Designing a minibinder against a Bdellovibrionales DUF1499 protein

A methionine sits in a loop of the target, with a leucine beside it and a phenylalanine on the adjoining strand. The target is a DUF1499 domain-containing protein from Bdellovibrionales, possibly just one domain of it, and the binder is a helical miniprotein of 71 residues. All structures and outcomes here come from computation, not experiment.

Target sequence: MQVKQFLKQLKTPLNDVVTSTEIPLVFKKIPEIREVSFEKYTYDSDSFSVQKKLHPEIQPLRLPKETEEVFAKAVKVAKETSLMEVVHINEDIRQFEAVATTPLMKFKDDIVVKVEPDEKGSVVHMRSKSRLGKSDLGKNAERIQSFFSVLKKELEL

Starting binder: ELTEEELLDEIRRILRRIQRRFRRRQGVGEEGLLPSMPTVAAEQGDNEGSEDAIDALLIYHIDEFLQRQAQ

A model of the two together, with the target as the first chain:
Amino acid sequence: MQVKQFLKQLKTPLNDVVTSTEIPLVFKKIPEIREVSFEKYTYDSDSFSVQKKLHPEIQPLRLPKETEEVFAKAVKVAKETSLMEVVHINEDIRQFEAVATTPLMKFKDDIVVKVEPDEKGSVVHMRSKSRLGKSDLGKNAERIQSFFSVLKKELEL
Amino acid sequence: ELTEEELLDEIRRILRRIQRRFRRRQGVGEEGLLPSMPTVAAEQGDNEGSEDAIDALLIYHIDEFLQRQAQ
């Protein structure tokens, strides 16, 4: 990571990263599991412009594969990812929620993934939200990119 | 435009500021123990909202970043 980028991340309060705001990515099960208000999980749309400046590479993943195949593989990738636990799967809307645990400090980050059809196959939407701190130091964006990279590989793309 | 060394100096200043406030909350002097990220997290048991846990996380990541820059 470049020094200038790291300093920018240190000074920029961002800890809730979404691939786009075109569809809502809502945590439905995790707030219940945590016994907290769903309001803690409301996405602040004003932060999206901040995110685009800091992480312009974060976008939905578009794949030339059928939605049921992509969703099944995404769930499998999440289940096989070290330090990630899938806590809810809703096959009707092709959405799952997971909790990632950071190494060493064991902090938890909350994840929701949704797969929808588009004209050329599927689009994968993802949100990764830290429970701790004002700045995530780029880790949520890195998680999204790593998850998408593994998913593409598992789909032989 | 700042040089890479000037940017590193700013990061070091941020680190020292965080370390100083963390030590004050622990009740130790400037020469007191710095946090170990695994030790602090294990003692908390919950990663929500603690100023100590947030500062320990920042200290750990900034230290690691600076070590990587020095090789």

At the start, binder helix 2 rests on that methionine, Met105. Helix 1 lies along the target's N-terminal helix, and helix 3 reaches from the target's Phe107 and Leu132 to its Val3 and Phe6. Each step mutates the best binder so far, called the reference.

Step 1. L7E and P38L together are predicted to stabilize the complex greatly. In binder helix 2, Pro38 touches the target's Met105, whereas Leu38 covers Leu104 as well, plausibly burying more of this greasy loop. In helix 1, the new glutamate gives up the target's Val3, keeps Lys4 and picks up the target's Leu7. The credit cannot be divided, and both mutations enter the reference.

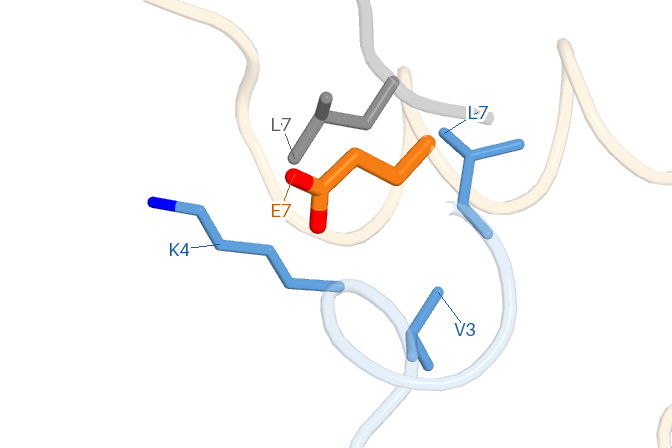
L7E beside the target's Val3, Lys4 and Leu7, with the old side chain gray, the new one orange and target residues blue. The close-ups each come from a single predicted structure, whose polar contacts are dashed; the description keeps to bonds found in a majority of the models.

Step 2. G45A with D46E, both in the loop after binder helix 2, scores below the reference. Asp46 has a salt bridge to the target's Arg131 and a backbone hydrogen bond with Arg34; the longer glutamate only brushes Lys108 and Arg131. Ala45 adds faint contact with the target's Phe107 and Leu132 where glycine had none, while helix 2 loses some hold on Leu104 and Met105.

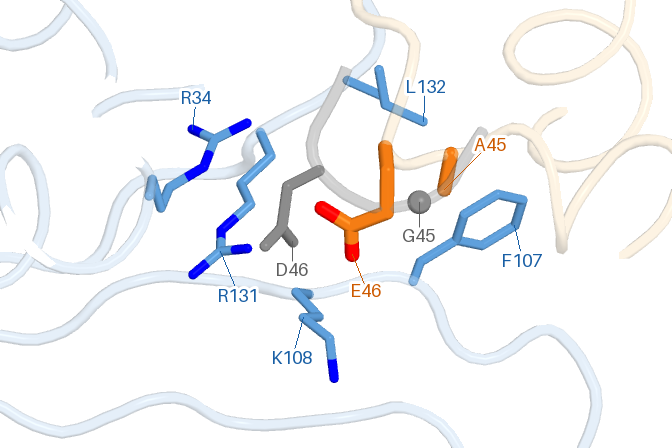
D46E and G45A with the target's Arg34, Phe107, Lys108, Arg131 and Leu132.

Step 3. The calculation disfavors D46E paired with I54V. The binder's Glu46 again misses the arginines and settles against the target's Lys108. In helix 3, the shorter Val54 keeps the target's Gly133 but loses Leu132. Since both variants carrying Glu46 fall back, I suspect that this loop needs aspartate's reach as well as its charge.

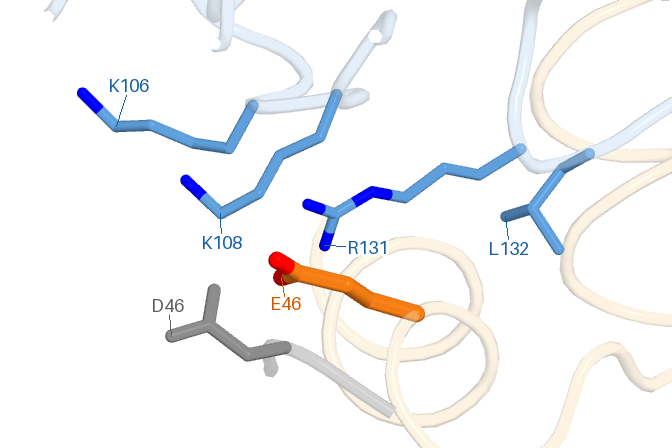
D46E, with the old binder laid onto the new pose, near the target's Lys106, Lys108, Arg131 and Leu132.

Step 4. M37Q and A41S, in binder helix 2, are expected to hurt. Met37 lies against the target's Met105, and Ala41 against Met105 and Phe107, but neither replacement keeps a steady contact. An amide and a hydroxyl probably gain little on a surface that offers them no hydrogen bonds in exchange for water.

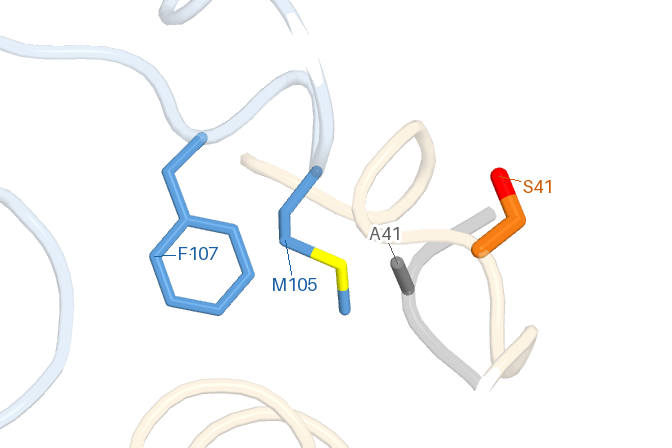
A41S beside the target's Met105 and Phe107.

Step 5. G49F with Q69M scores far below the reference. The binder's loop residue Gly49 grazes the target's Leu132, and Gln69 in helix 3 rests on Val3, but the variant cannot be placed reliably enough to compare contacts. A ring in place of glycine may disturb the loop, though that is a guess.

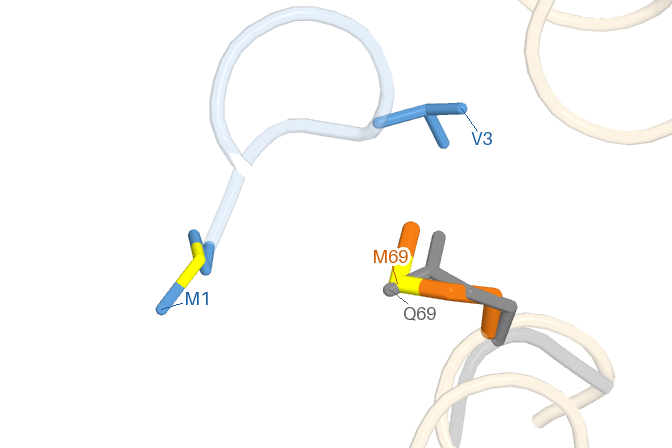
Q69M, with the variant laid onto the earlier design's pose, near the target's Met1 and Val3.

Step 6. E64D and F65L, in binder helix 3, are predicted to destabilize the complex severely. Phe65 spans the target's Met1, Val3 and Phe6, whereas leucine reaches only Phe6. Asp64 also loses the glutamate's marginal contact with the target's Lys139. The missing ring is the likelier cause, since it covers a broad hydrophobic patch.

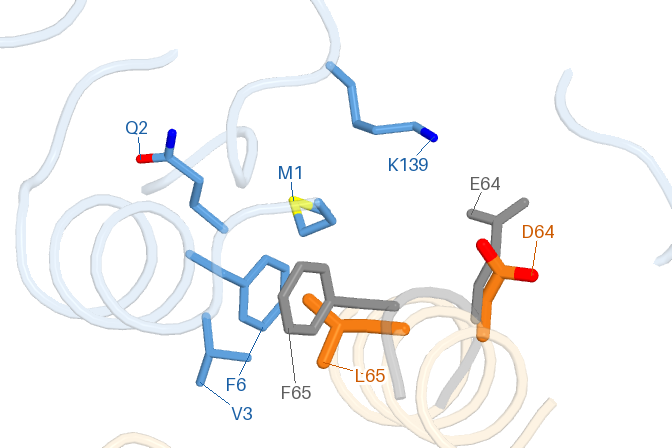
F65L and E64D with the target's Met1, Gln2, Val3, Phe6 and Lys139.

Step 7. A56E with R68Y is strongly disfavored. No trustworthy pose emerges, so only the old contacts can guide us. In binder helix 3, Ala56 sits just within reach of the target's Phe107 and Arg68 forms a salt bridge with Glu142. Either putting a charge near the ring or removing the ion pair could be responsible.

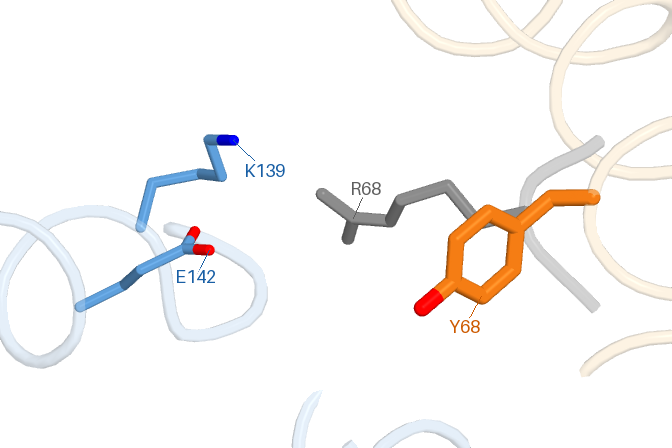
R68Y, with the variant laid onto the earlier design's pose, near the target's Lys139 and Glu142.

Step 8. I14R and E48L score about level with the reference, which stays. In binder helix 1, Arg14 keeps isoleucine's contact with the target's Leu10 and adds Lys11, at the price of bringing like charges together. In the loop, Leu48 still leans on the target's Lys40 but cannot form glutamate's salt bridge. That ion pair seems dispensable.

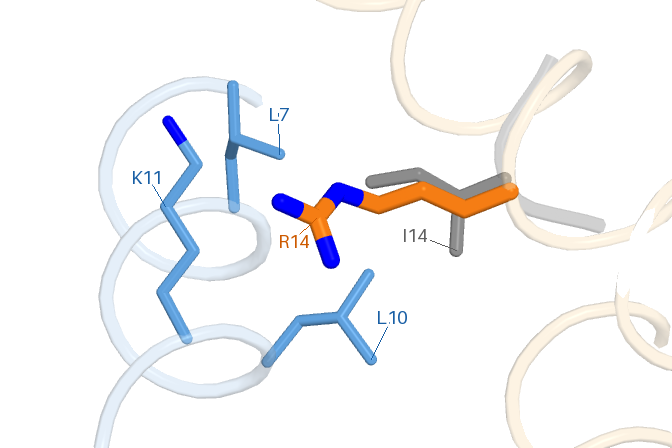
I14R beside the target's Leu7, Leu10 and Lys11.

Step 9. N47E with H61R scores above the reference. In binder helix 3, Arg61 retains histidine's packing on the target's Leu137 and Lys139 and adds a salt bridge to Asp109, though it comes close to the like-charged Arg143. Loop position 47 trades a glancing contact with the target's Arg34 for one with Leu132. The bridge is a tempting explanation, but extra negative charge near this basic surface could also help. Both mutations are carried forward.

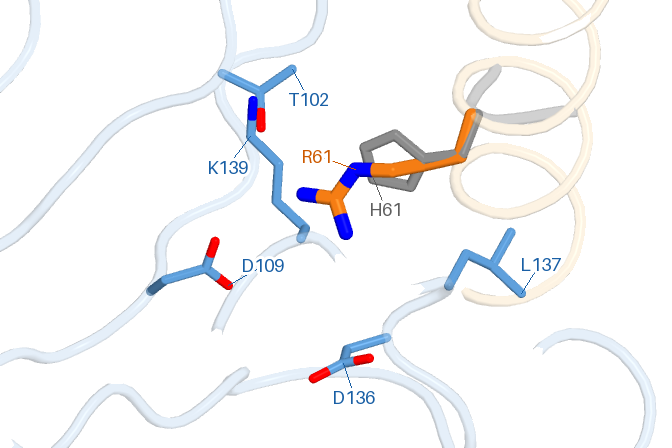
H61R with the target's Thr102, Asp109, Asp136, Leu137 and Lys139.

Step 10. L38I and Q69W are expected to hurt badly. The binder's Ile38 loses the target's Leu104 and scarcely reaches Met105, and its helix 2 neighbors Met37 and Ala41 lose their packing too. Trp69 meets the target's Val3 just as glutamine does. Isoleucine branches closer to the backbone than leucine, so shape may matter here as much as hydrophobicity.

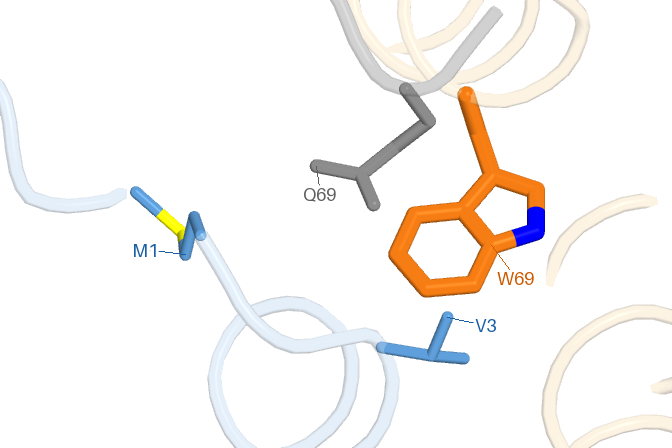
Q69W beside the target's Met1 and Val3.

Step 11. The calculation disfavors E47N with R61N. The binder's short Asn61 keeps the target's Leu137 but loses Lys139 and the bridge to Asp109. Neighboring Tyr60 gives up its hydrogen bond to the backbone of the target's Pro103. Position 47 returns to skimming the target's Arg34, so the visible losses center on helix 3, although the loop also loses a charge.

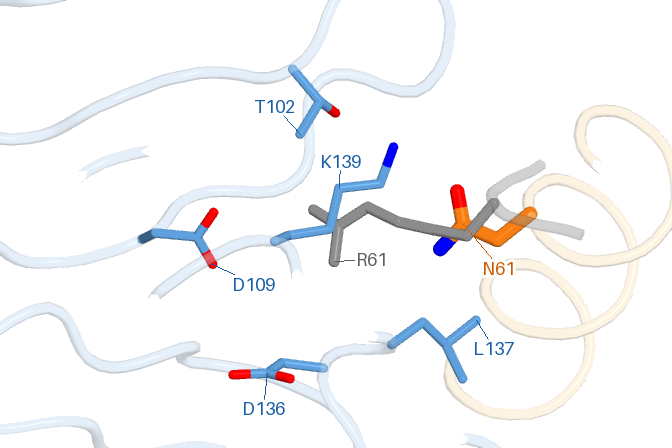
R61N with the target's Thr102, Asp109, Asp136, Leu137 and Lys139.

Step 12. M37L and L57F fall far below the reference in score. In binder helix 2, Leu37 hardly reaches the target's Met105, and Leu38 loses it as well. In helix 3, Phe57 keeps the target's Phe107 but exchanges Leu132 for Asp136. Both mutations preserve hydrophobic character, which suggests that the trouble is fit.

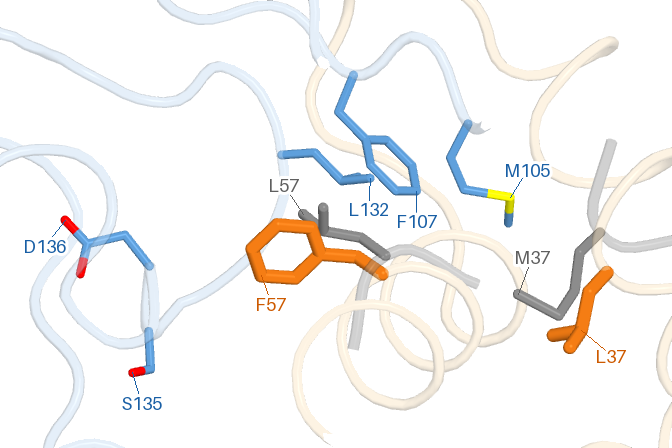
L57F and M37L with the target's Met105, Phe107, Leu132, Ser135 and Asp136.

Step 13. Y60V and Q69V, in binder helix 3, make little predicted difference and are not kept. Val60 holds on to the target's Met105 but loses tyrosine's packing on Thr102 and its hydrogen bond to Pro103. Val69 only grazes the target's Val3. Those contacts may be worth little, or may be offset as the binder's Leu58 gains Leu137 and Arg61 finds the backbone of Asp136.

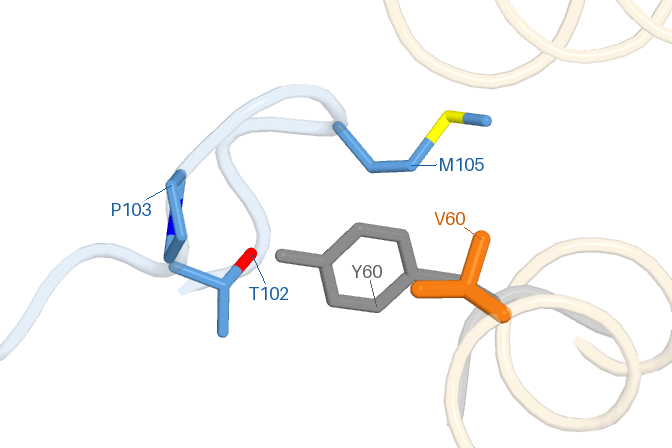
Y60V beside the target's Thr102, Pro103 and Met105.

Step 14. A41N with A53V is predicted to destabilize the complex markedly. The binder's Asn41 loses the target's Met105 and Phe107, and Met37 and Leu38 shed contacts with it. In helix 3, Val53 moves from the target's Leu132 to Phe107. As with serine, a polar group at position 41 appears ill suited to this hydrophobic patch.

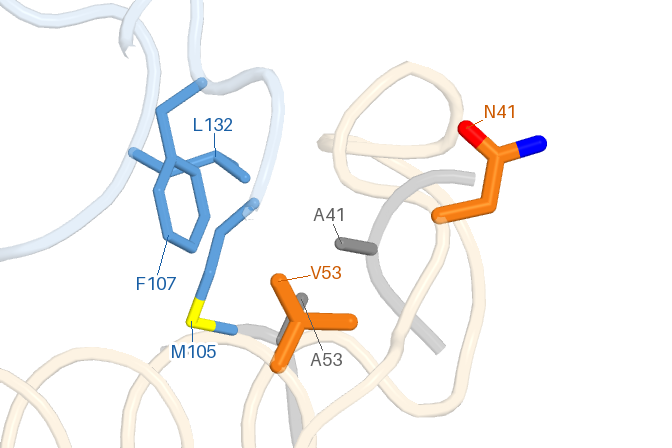
A53V and A41N with the target's Met105, Phe107 and Leu132.

Step 15. L38R and E47N are strongly disfavored by the calculation. The binder's Arg38 makes no steady contact where leucine covers the target's Leu104 and Met105, and Arg61 loses its bridge to Asp109. Asn47 stays lightly against the target's Leu132. Placing a charge over the hydrophobic loop is probably the larger cost.

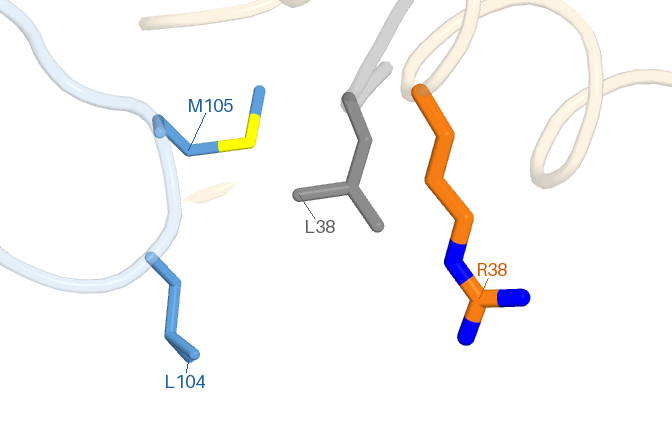
L38R beside the target's Leu104 and Met105.

Step 16. L57Q with R61N, both in binder helix 3, is expected to hurt. Gln57 keeps the target's Phe107 but loses Leu132, and Asn61 again reaches only Leu137. Helix 2 also loses part of its packing on the target's Leu104 and Met105. Glutamine is presumably a poorer partner than leucine for these nonpolar side chains, but Asn61 could account for the decline.

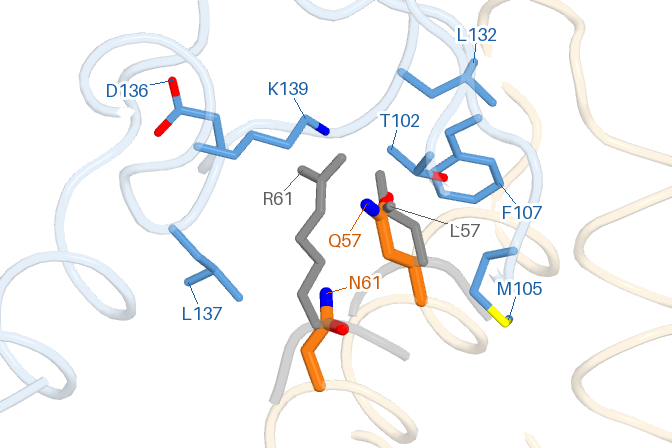
R61N and L57Q with the target's Thr102, Met105, Phe107, Leu132, Asp136, Leu137 and Lys139.

Step 17. E47D and R61H leave the score essentially unchanged, and the reference stands. The binder's Asp47 skims the target's Leu132 as glutamate does. His61 keeps the target's Leu137 and Lys139 without bridging to Asp109, while the binder's Glu64 pairs with Lys139. The Asp109 bridge therefore looks replaceable, and the acid at position 47 may deserve some credit for step 9.

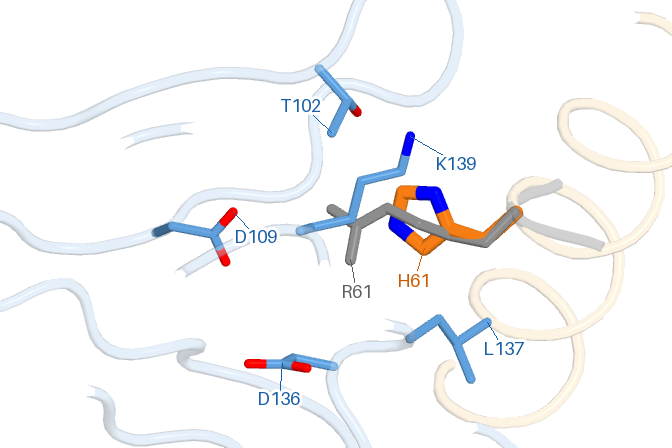
R61H with the target's Thr102, Asp109, Asp136, Leu137 and Lys139.

Step 18. L8K with A41N scores far below the reference. In binder helix 1, Lys8 still lies on the target's Val3, as leucine does. Asn41 again has no steady partner, and the binder's Met37 and Leu38 come away from the target's hydrophobic loop. The repeated pattern points to Asn41, without clearing the lysine.

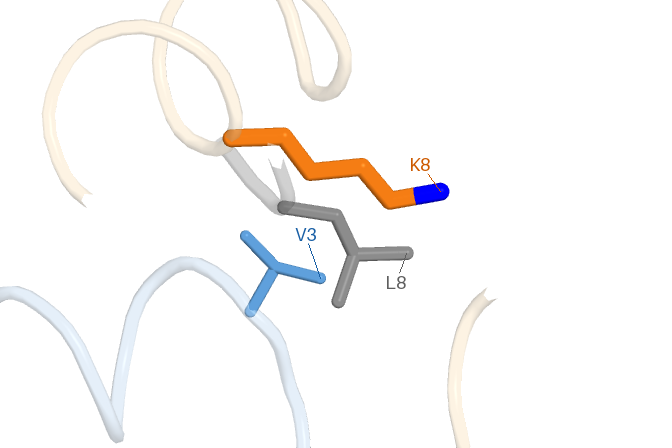
L8K beside the target's Val3.

Step 19. E7I and L58M are predicted to be roughly neutral and are not adopted. The binder's Ile7 adds the target's Val3 to its contacts with Lys4 and Leu7. In helix 3, Met58 settles against the target's Leu137, which leucine only brushes. Position 7 seems to accept either an acid or a hydrophobe, hinting that P38L drives the gain in step 1.

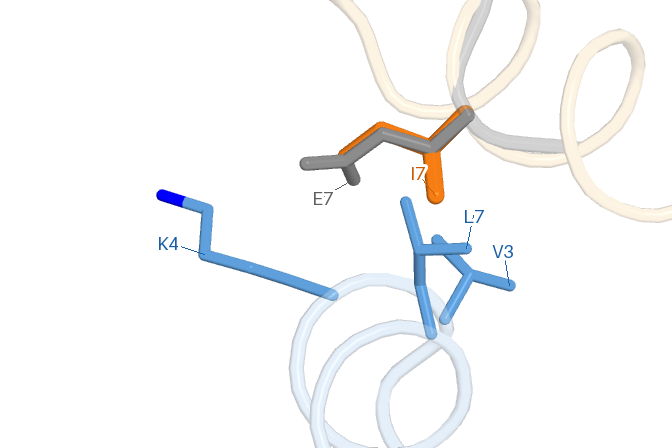
E7I beside the target's Val3, Lys4 and Leu7.

The best design overall is that of step 9, carrying L7E, P38L, N47E and H61R. It scores far above the starting binder, and its predicted interface is confident.

Final binder: ELTEEEELDEIRRILRRIQRRFRRRQGVGEEGLLPSMLTVAAEQGDEEGSEDAIDALLIYRIDEFLQRQAQ

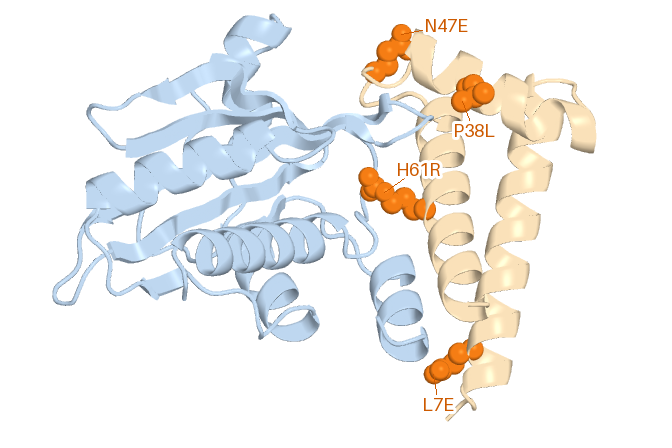
The whole final complex, with the target pale blue, the binder pale orange and side chains that differ from the start as orange spheres.

Because the mutations come in pairs, what this target wants is an inference. Above all, the predictions favor close hydrophobic cover for its Leu104, Met105 and Phe107, supplied by the binder's flexible Met37, Leu38 and small Ala41. Helix 3 extends that cover with Ala53, Ile54 and Leu57 around the target's Leu132, and with an aromatic Phe65 over Met1, Val3 and Phe6.

Around this core, the predictions favor a short acid at binder position 46 for the target's Arg34 and Arg131, probably an acid at 47, and arginine or histidine at 61, both of which reach Leu137 and Lys139. Binder Arg68 is prudent to keep opposite the target's Glu142, while positions 7, 14, 48, 58 and 60 appear more forgiving. The calculations argue against polar or charged side chains on the contact face of helix 2, a smaller residue at 65, and casual swaps between hydrophobes in the core, where even similar side chains accompany large predicted losses.